Q: What are the two sequences?

A: The target is sterile alpha motif domain-containing 3-like from teleost fish, possibly a single domain of it: MRITTIPLIPKFMSQLDKYTTKLPGVFRKKGGVAGRTINTLAVIDQNDTIATRRACHLKALAVYLNEDPGKLMKEYMDVNCDDAVRDMNQTVIGIYVAKHEGADVDDPPEDIGIVVEGVQVLQDLKDVANACALLFGIMYCLNLSYPSDLKYTFEFLQKILMELDVHRLSNKIQILKNKLLA

The starting design is a 64-residue minibinder: MKSKKELAEEFFKENPDFKEFVDKKVKKKYKKLLKKGLSKKEAKEKIKKEILEKLYDLIIVIVQ

Here is the predicted structure of the unmutated complex.
């Protein structure tokens, strides 16, 4: 019984931070549109907070794996407007970041939460990385299927960060793991 | 001193949409186990061991 004895948040964060020294170098060597997107993320996230760095690395991970970080996390200026409500109702899984209208770039979000199958299941979370760890935890505990458009991102979270059911890796994740360990 | 189950039940009271979502997933799994031939007792015990215990641990992480 592997997950019941593993402290989810400390394990997720320590493993993410462990690869923090290698991740930028591996990600910046990605070419094409994905590589340019990763470089833009690094410039925008020049804030020195650990929370910002972790969020940036999670977004860059998805981009590196040719997946859309916008499918994992999305900003809303008004979570109660019809467009936002409709979008969340159509969301299979995701993290939402709510900012009030008129928020400055430096203002912290009003809310960070989790949507699963159209339901806002958690709210008032600490930061994006915490939300990501908890989203993974919910999906793993309830044996939910990973969305196909984020399958490699979730494989990385499960098998590389959390080291759960690691007996087989996809080629893409094995290649990334090898680059991180070199 | 509150048990893991007591903390989870308080969390569910405070988060009714999450509780509803969890109940829906548990009910679906329960019905699937009955169709596979498990008795009611066997299905409930399997859900307890494979889902609920992990979920209670997750909730403790959320509330701390």

Q: Where does the binder sit?

A: On a largely hydrophobic surface. Binder helix 1 touches the target's Leu122. Helix 2 lies over strand residues Val116, Val119 and Val121, reaching Glu117, Ile138, Leu142 and Leu144. Helix 3 meets the target's helix from Leu134 to Cys141 and its N-terminal stretch. All structures and outcomes here are computed predictions, not measurements.

Q: The first trial is F11M/E50R/K54R. Binder Phe11 rests on target Leu122, Glu50 grazes Cys141, and Lys54 lies against Ile3, Thr4 and Cys141. What happens to the interaction?

A: It is predicted to loosen. Met11 hardly reaches Leu122, and Arg50 still only grazes Cys141. Arg54 hydrogen-bonds to the Cys141 backbone but leaves Ile3 and Thr4. Lost packing may outweigh the new bond, though no edit can be singled out.

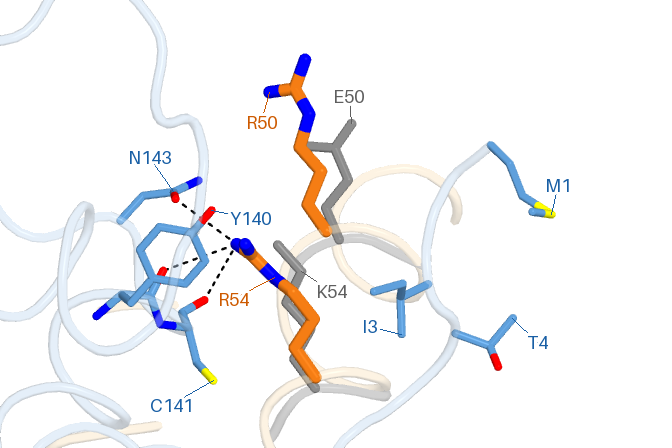
K54R and E50R near target Ile3, Thr4 and Cys141, with old side chains gray, new ones orange and target residues blue. Here and below, any dashes link polar atoms that lie close in one sampled model; only those that persist from model to model count as bonds in the text.

Q: E9K reverses a charge on binder helix 1, where Glu9 has no steady target contact. Does the association become less stable?

A: No, predicted stability is about the same. Lys9 makes no lasting contact either, which probably explains it.

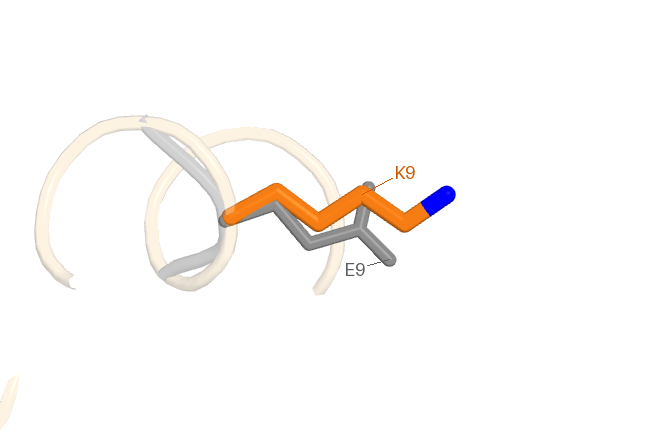
E9K, with no target residue close enough to draw.

Q: In F21V/D57Y/L58N, binder Phe21 starts against target Val116, Glu117, Val121, Leu142 and Leu144. Asp57 brushes Thr4, and Leu58 sits on Gly137, Ile138 and Cys141. Is binding preserved, improved or reduced?

A: Greatly reduced, in the prediction. The pose shifts: Val21 meets Val121, Leu122 and Ile138, Tyr57 has no steady partner, and Asn58 hydrogen-bonds to the backbone of Tyr140 and Cys141. Binder Val61 and Ile62 lose their contacts. Shrinking one hydrophobic anchor while making another polar is a plausible cause.

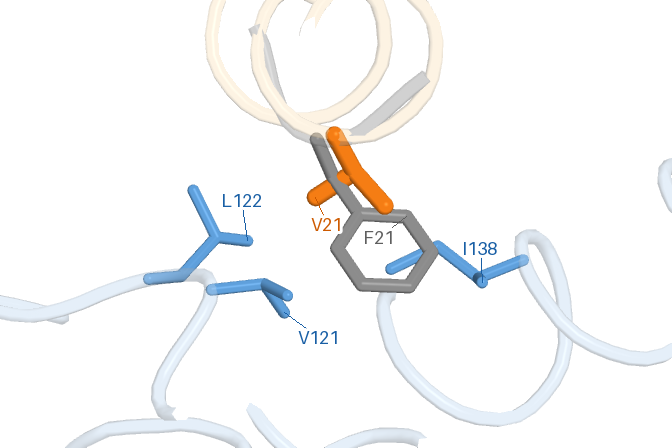
F21V near target Val121, Leu122 and Ile138, with the old binder laid onto the new pose.

Q: F21H changes only that phenylalanine, in the patch around target Val116 and Leu142. Will the target be bound less tightly?

A: Yes, far less tightly, as modelled. His21 keeps Val116 and hydrogen-bonds to Glu117, but loses Val121, Leu142 and Leu144. A polar ring seems a poor match for these aliphatic side chains.

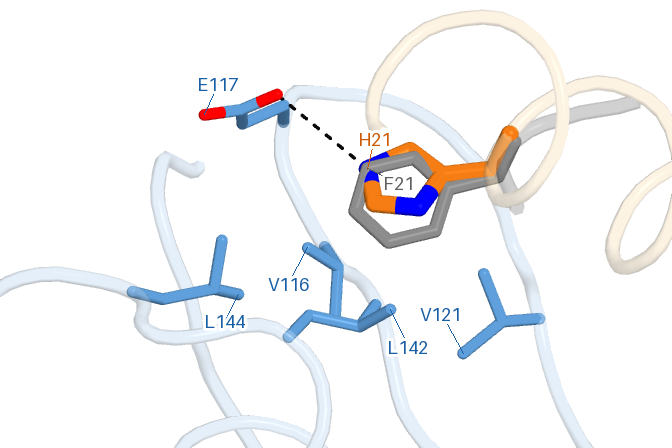
F21H with target Val116, Glu117, Val121, Leu142 and Leu144.

Q: L58R replaces the binder leucine on target Gly137, Ile138 and Cys141. If I am choosing a variant to order, is it better or worse than the incumbent?

A: Much worse; predicted binding drops sharply. Arg58 moves to Tyr140 and Cys141, hydrogen-bonding to the Tyr140 backbone. The pose shifts, and binder Phe21 and Lys25 leave Leu144. As with Asn58, a polar group apparently cannot settle where leucine did.

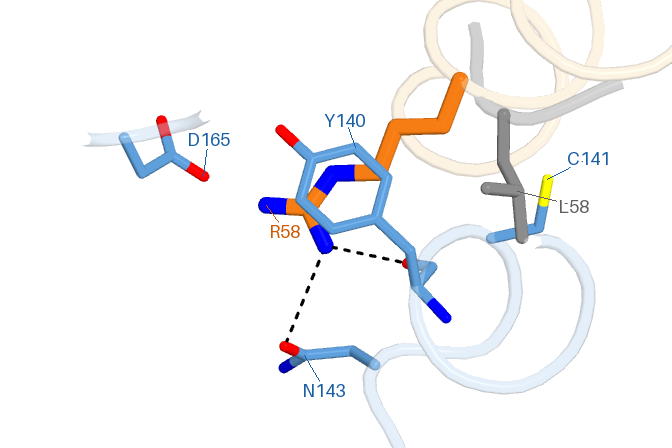
L58R near target Tyr140, Cys141, Asn143 and Asp165, with the old binder laid onto the new pose.

Q: Binder Lys25 forms a salt bridge with target Glu117 and touches Leu144. What does K25M do to the interaction?

A: Nothing notable; it is predicted to hold. Met25 lies against Leu142 and Leu144, while binder Phe21 loses Glu117 and Val121. Either the salt bridge adds little or the new packing compensates.

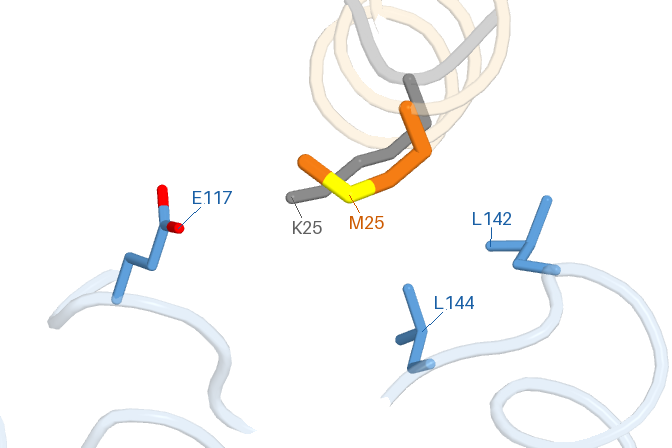
K25M with target Glu117, Leu142 and Leu144.

Q: F21M/L58I/I62R changes binder Phe21 in the Val116 patch, Leu58 over target Gly137 and Ile138, and Ile62 on Leu134. Is the association destabilized?

A: Yes, it is computed to be less stable. Met21 keeps Val116, Val121 and Leu142, and Ile58 trades Ile138 for Leu8. Arg62 leaves Leu134 for Leu125 and backbone hydrogen bonds to Gln123 and Asp124. Uncovering Leu134 and Ile138 may be the cost, but the edits are not separated.

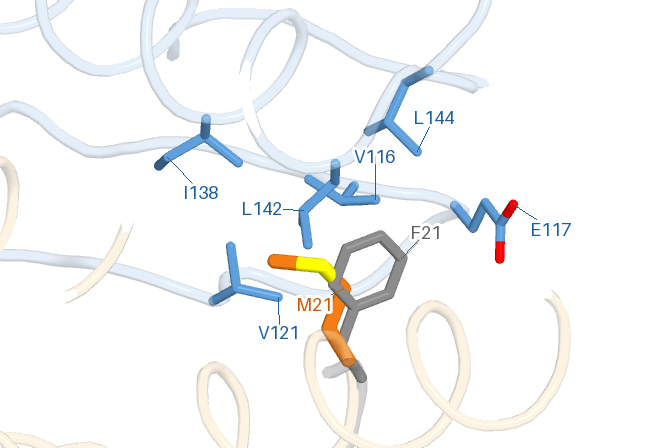
F21M with target Val116, Glu117, Val121, Ile138, Leu142 and Leu144.

Q: Next is F18L/K24P/K54F. Binder Phe18 contacts target Val121 and Ile138, Lys24 skims Glu117, and Lys54 meets Ile3, Thr4 and Cys141. How does binding fare?

A: Predicted binding is greatly reduced. No reliable pose emerges, so there are no new contacts to read. Proline could disrupt helix 2, since it lacks the backbone NH a helix uses, but the other edits may contribute.

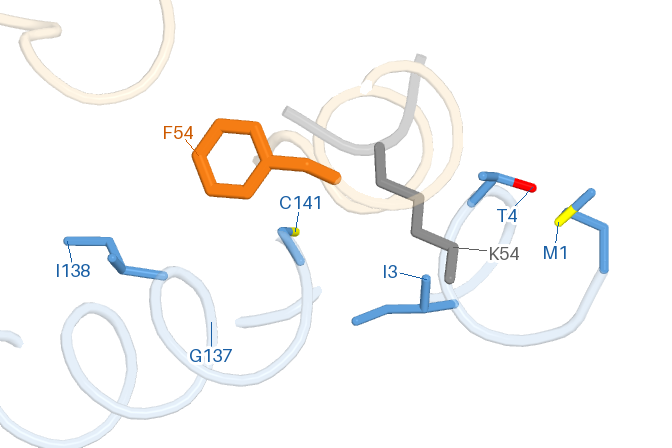
K54F near target Ile3, Thr4 and Cys141, with the variant laid onto the earlier design's pose.

Q: I62M alters the helix 3 isoleucine resting on target Leu134. Is the target held less tightly?

A: No, more tightly by prediction, and this becomes the incumbent. Met62 stays on Leu134, and binder Leu58 now reaches it too while leaving Cys141. Binder Asn15 gains Leu122, and Asp17 replaces Phe21 on Val121. A flexible, unbranched side chain may let the helices seat better.

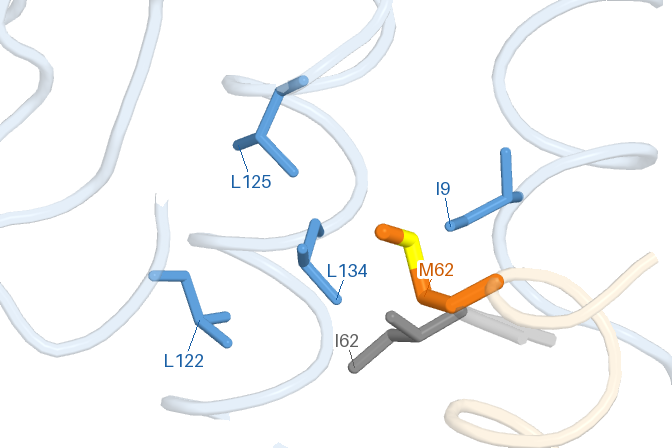
I62M with target Ile9, Leu122, Leu125 and Leu134.

Q: Binder Phe18 now touches target Val121, Leu122 and Ile138. Is F18L alone a better or worse order than the incumbent?

A: Worse; modelled binding drops. Leu18 keeps Val121 and Leu122 but loses Ile138, and binder Asp17 comes off the strand. The larger ring seems necessary to span the target's strand and helix.

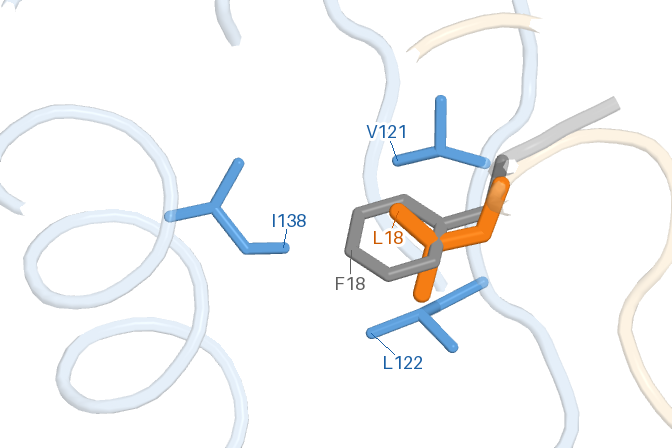
F18L with target Val121, Leu122 and Ile138.

Q: Lys29, on binder helix 2, has no steady target partner. How does K29Y affect the interaction?

A: It is expected to hold. Tyr29 finds no partner either. Binder Lys24 and Lys25 both lose salt bridges to Glu117, suggesting that these bridges matter little.

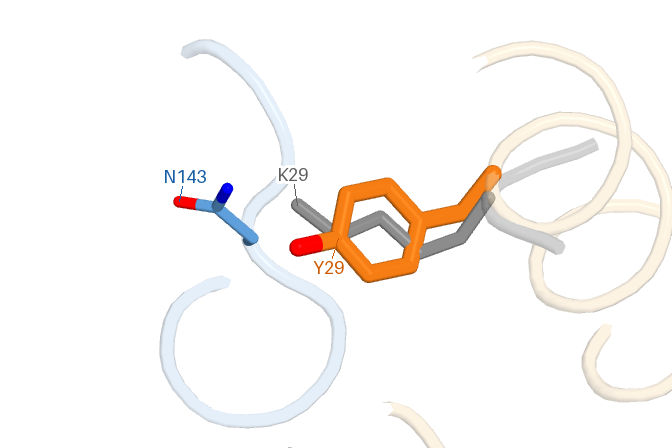
K29Y with target Asn143.

Q: V61E puts an acid where binder Val61 touches target Ile9 and Pro10. Does the association lose stability?

A: No, it is predicted to gain stability, making this the incumbent. Glu61 lies along Pro7, Leu8 and Ile9 and hydrogen-bonds to the backbone of Leu8 and Ile9. These residues begin a helix, where free backbone NH groups probably welcome a carboxylate.

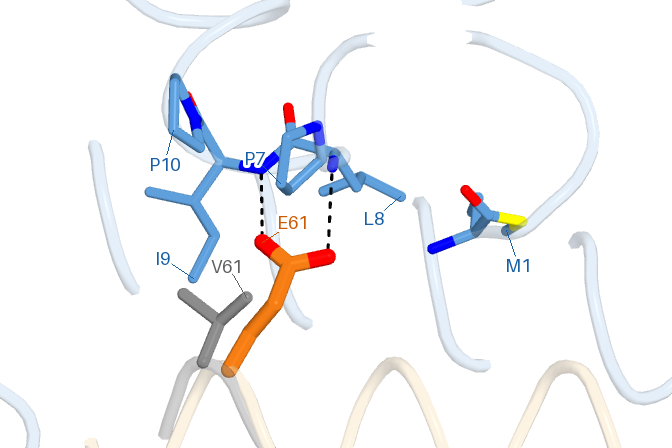
V61E with target Met1, Pro7, Leu8, Ile9 and Pro10.

Q: Binder Asp17 lies against target Val119 and Val121. Does D17M preserve, improve or reduce binding?

A: Binding is preserved in the prediction. Met17 touches the same valines. The position may be too exposed for a hydrophobic side chain to add much.

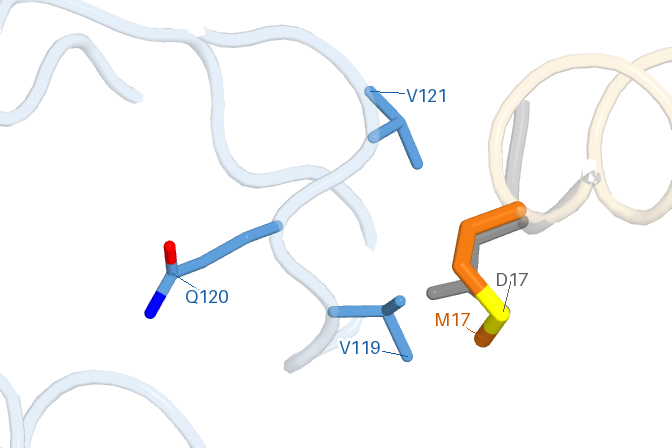
D17M with target Val119, Gln120 and Val121.

Q: V22T changes a binder valine that only brushes target Leu142. Will the target be bound less tightly?

A: Yes, much less tightly by prediction, with no dependable pose. So faint a contact does not explain this. Val22 may support the binder's own core, where a hydroxyl would be costly.

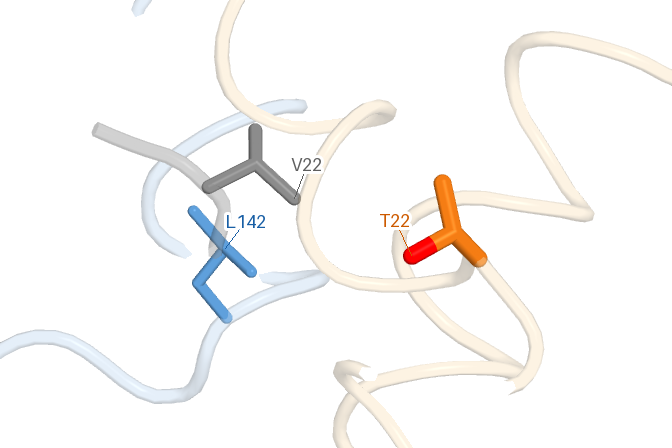
V22T near target Leu142, with the variant laid onto the earlier design's pose.

Q: In F21L/K27R/L55M, binder Phe21 starts on target Val116, Glu117, Leu142 and Leu144, Lys27 has no steady contact, and Leu55 grazes Cys141. Would this be a better or worse order?

A: Better; predicted binding improves, and it becomes the incumbent. Leu21 nestles against Val116, Val121 and Leu142, Met55 settles on Cys141 and Leu142, and Arg27 stays unengaged. Closer packing around Leu142 is a likely reason, though no single edit can take the credit.

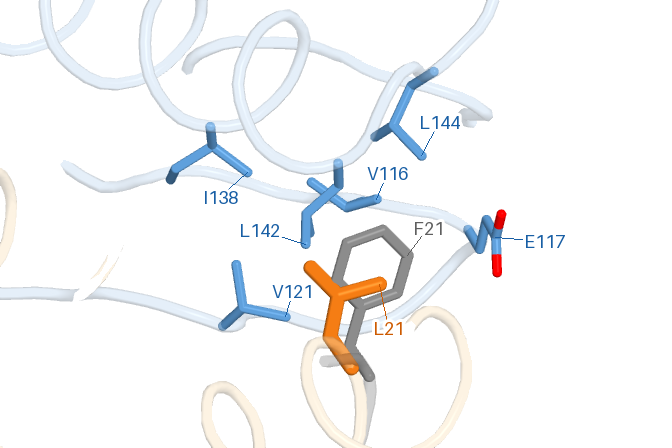
F21L with target Val116, Glu117, Val121, Ile138, Leu142 and Leu144.

Q: Binder Lys25 pairs with target Glu117 and touches Leu142 and Leu144. What does K25H do to the interaction?

A: Little; the modelled interaction holds, and the incumbent stays. His25 hydrogen-bonds to Glu117 and keeps both leucines. As with methionine, covering this edge seems to be enough without a salt bridge.

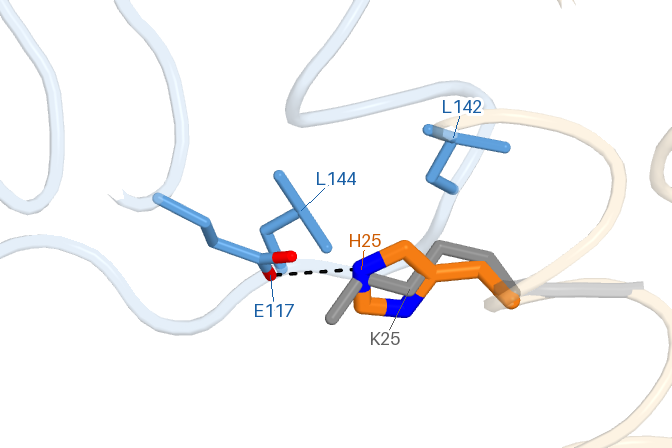
K25H with target Glu117, Leu142 and Leu144.

Q: Which design is best overall?

A: The one carrying I62M, V61E and F21L/K27R/L55M. It is predicted to bind far better than the start, with a confidently modelled interface: MKSKKELAEEFFKENPDFKELVDKKVRKKYKKLLKKGLSKKEAKEKIKKEILEKMYDLIIEMVQ

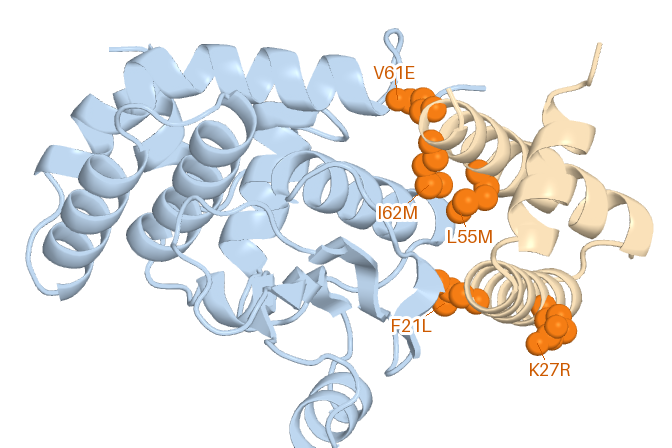
The final complex, with the target pale blue, the binder pale orange and side chains that differ from the start as orange spheres.

Q: What does this target want from a binder?

A: The predictions favor a hydrophobic center. Binder Phe18 spans target Val121, Leu122 and Ile138, and Leu58 covers Leu134, Gly137 and Ile138. Position 21 needs a nonpolar side chain for Val116 and Leu142: phenylalanine serves, as does leucine in a design that also has Met55. Methionine suits position 62 on Leu134, and glutamate at 61 suits the backbone of Leu8 and Ile9. Positions 9, 17, 25 and 29 tolerate the changes tried, and salt bridges to Glu117 appear optional.

The predictions disfavor polar residues at 21, 22 and 58, leucine in place of Phe18 and, less certainly, proline in helix 2. New hydrogen bonds do not appear to repay the loss of central hydrophobic packing.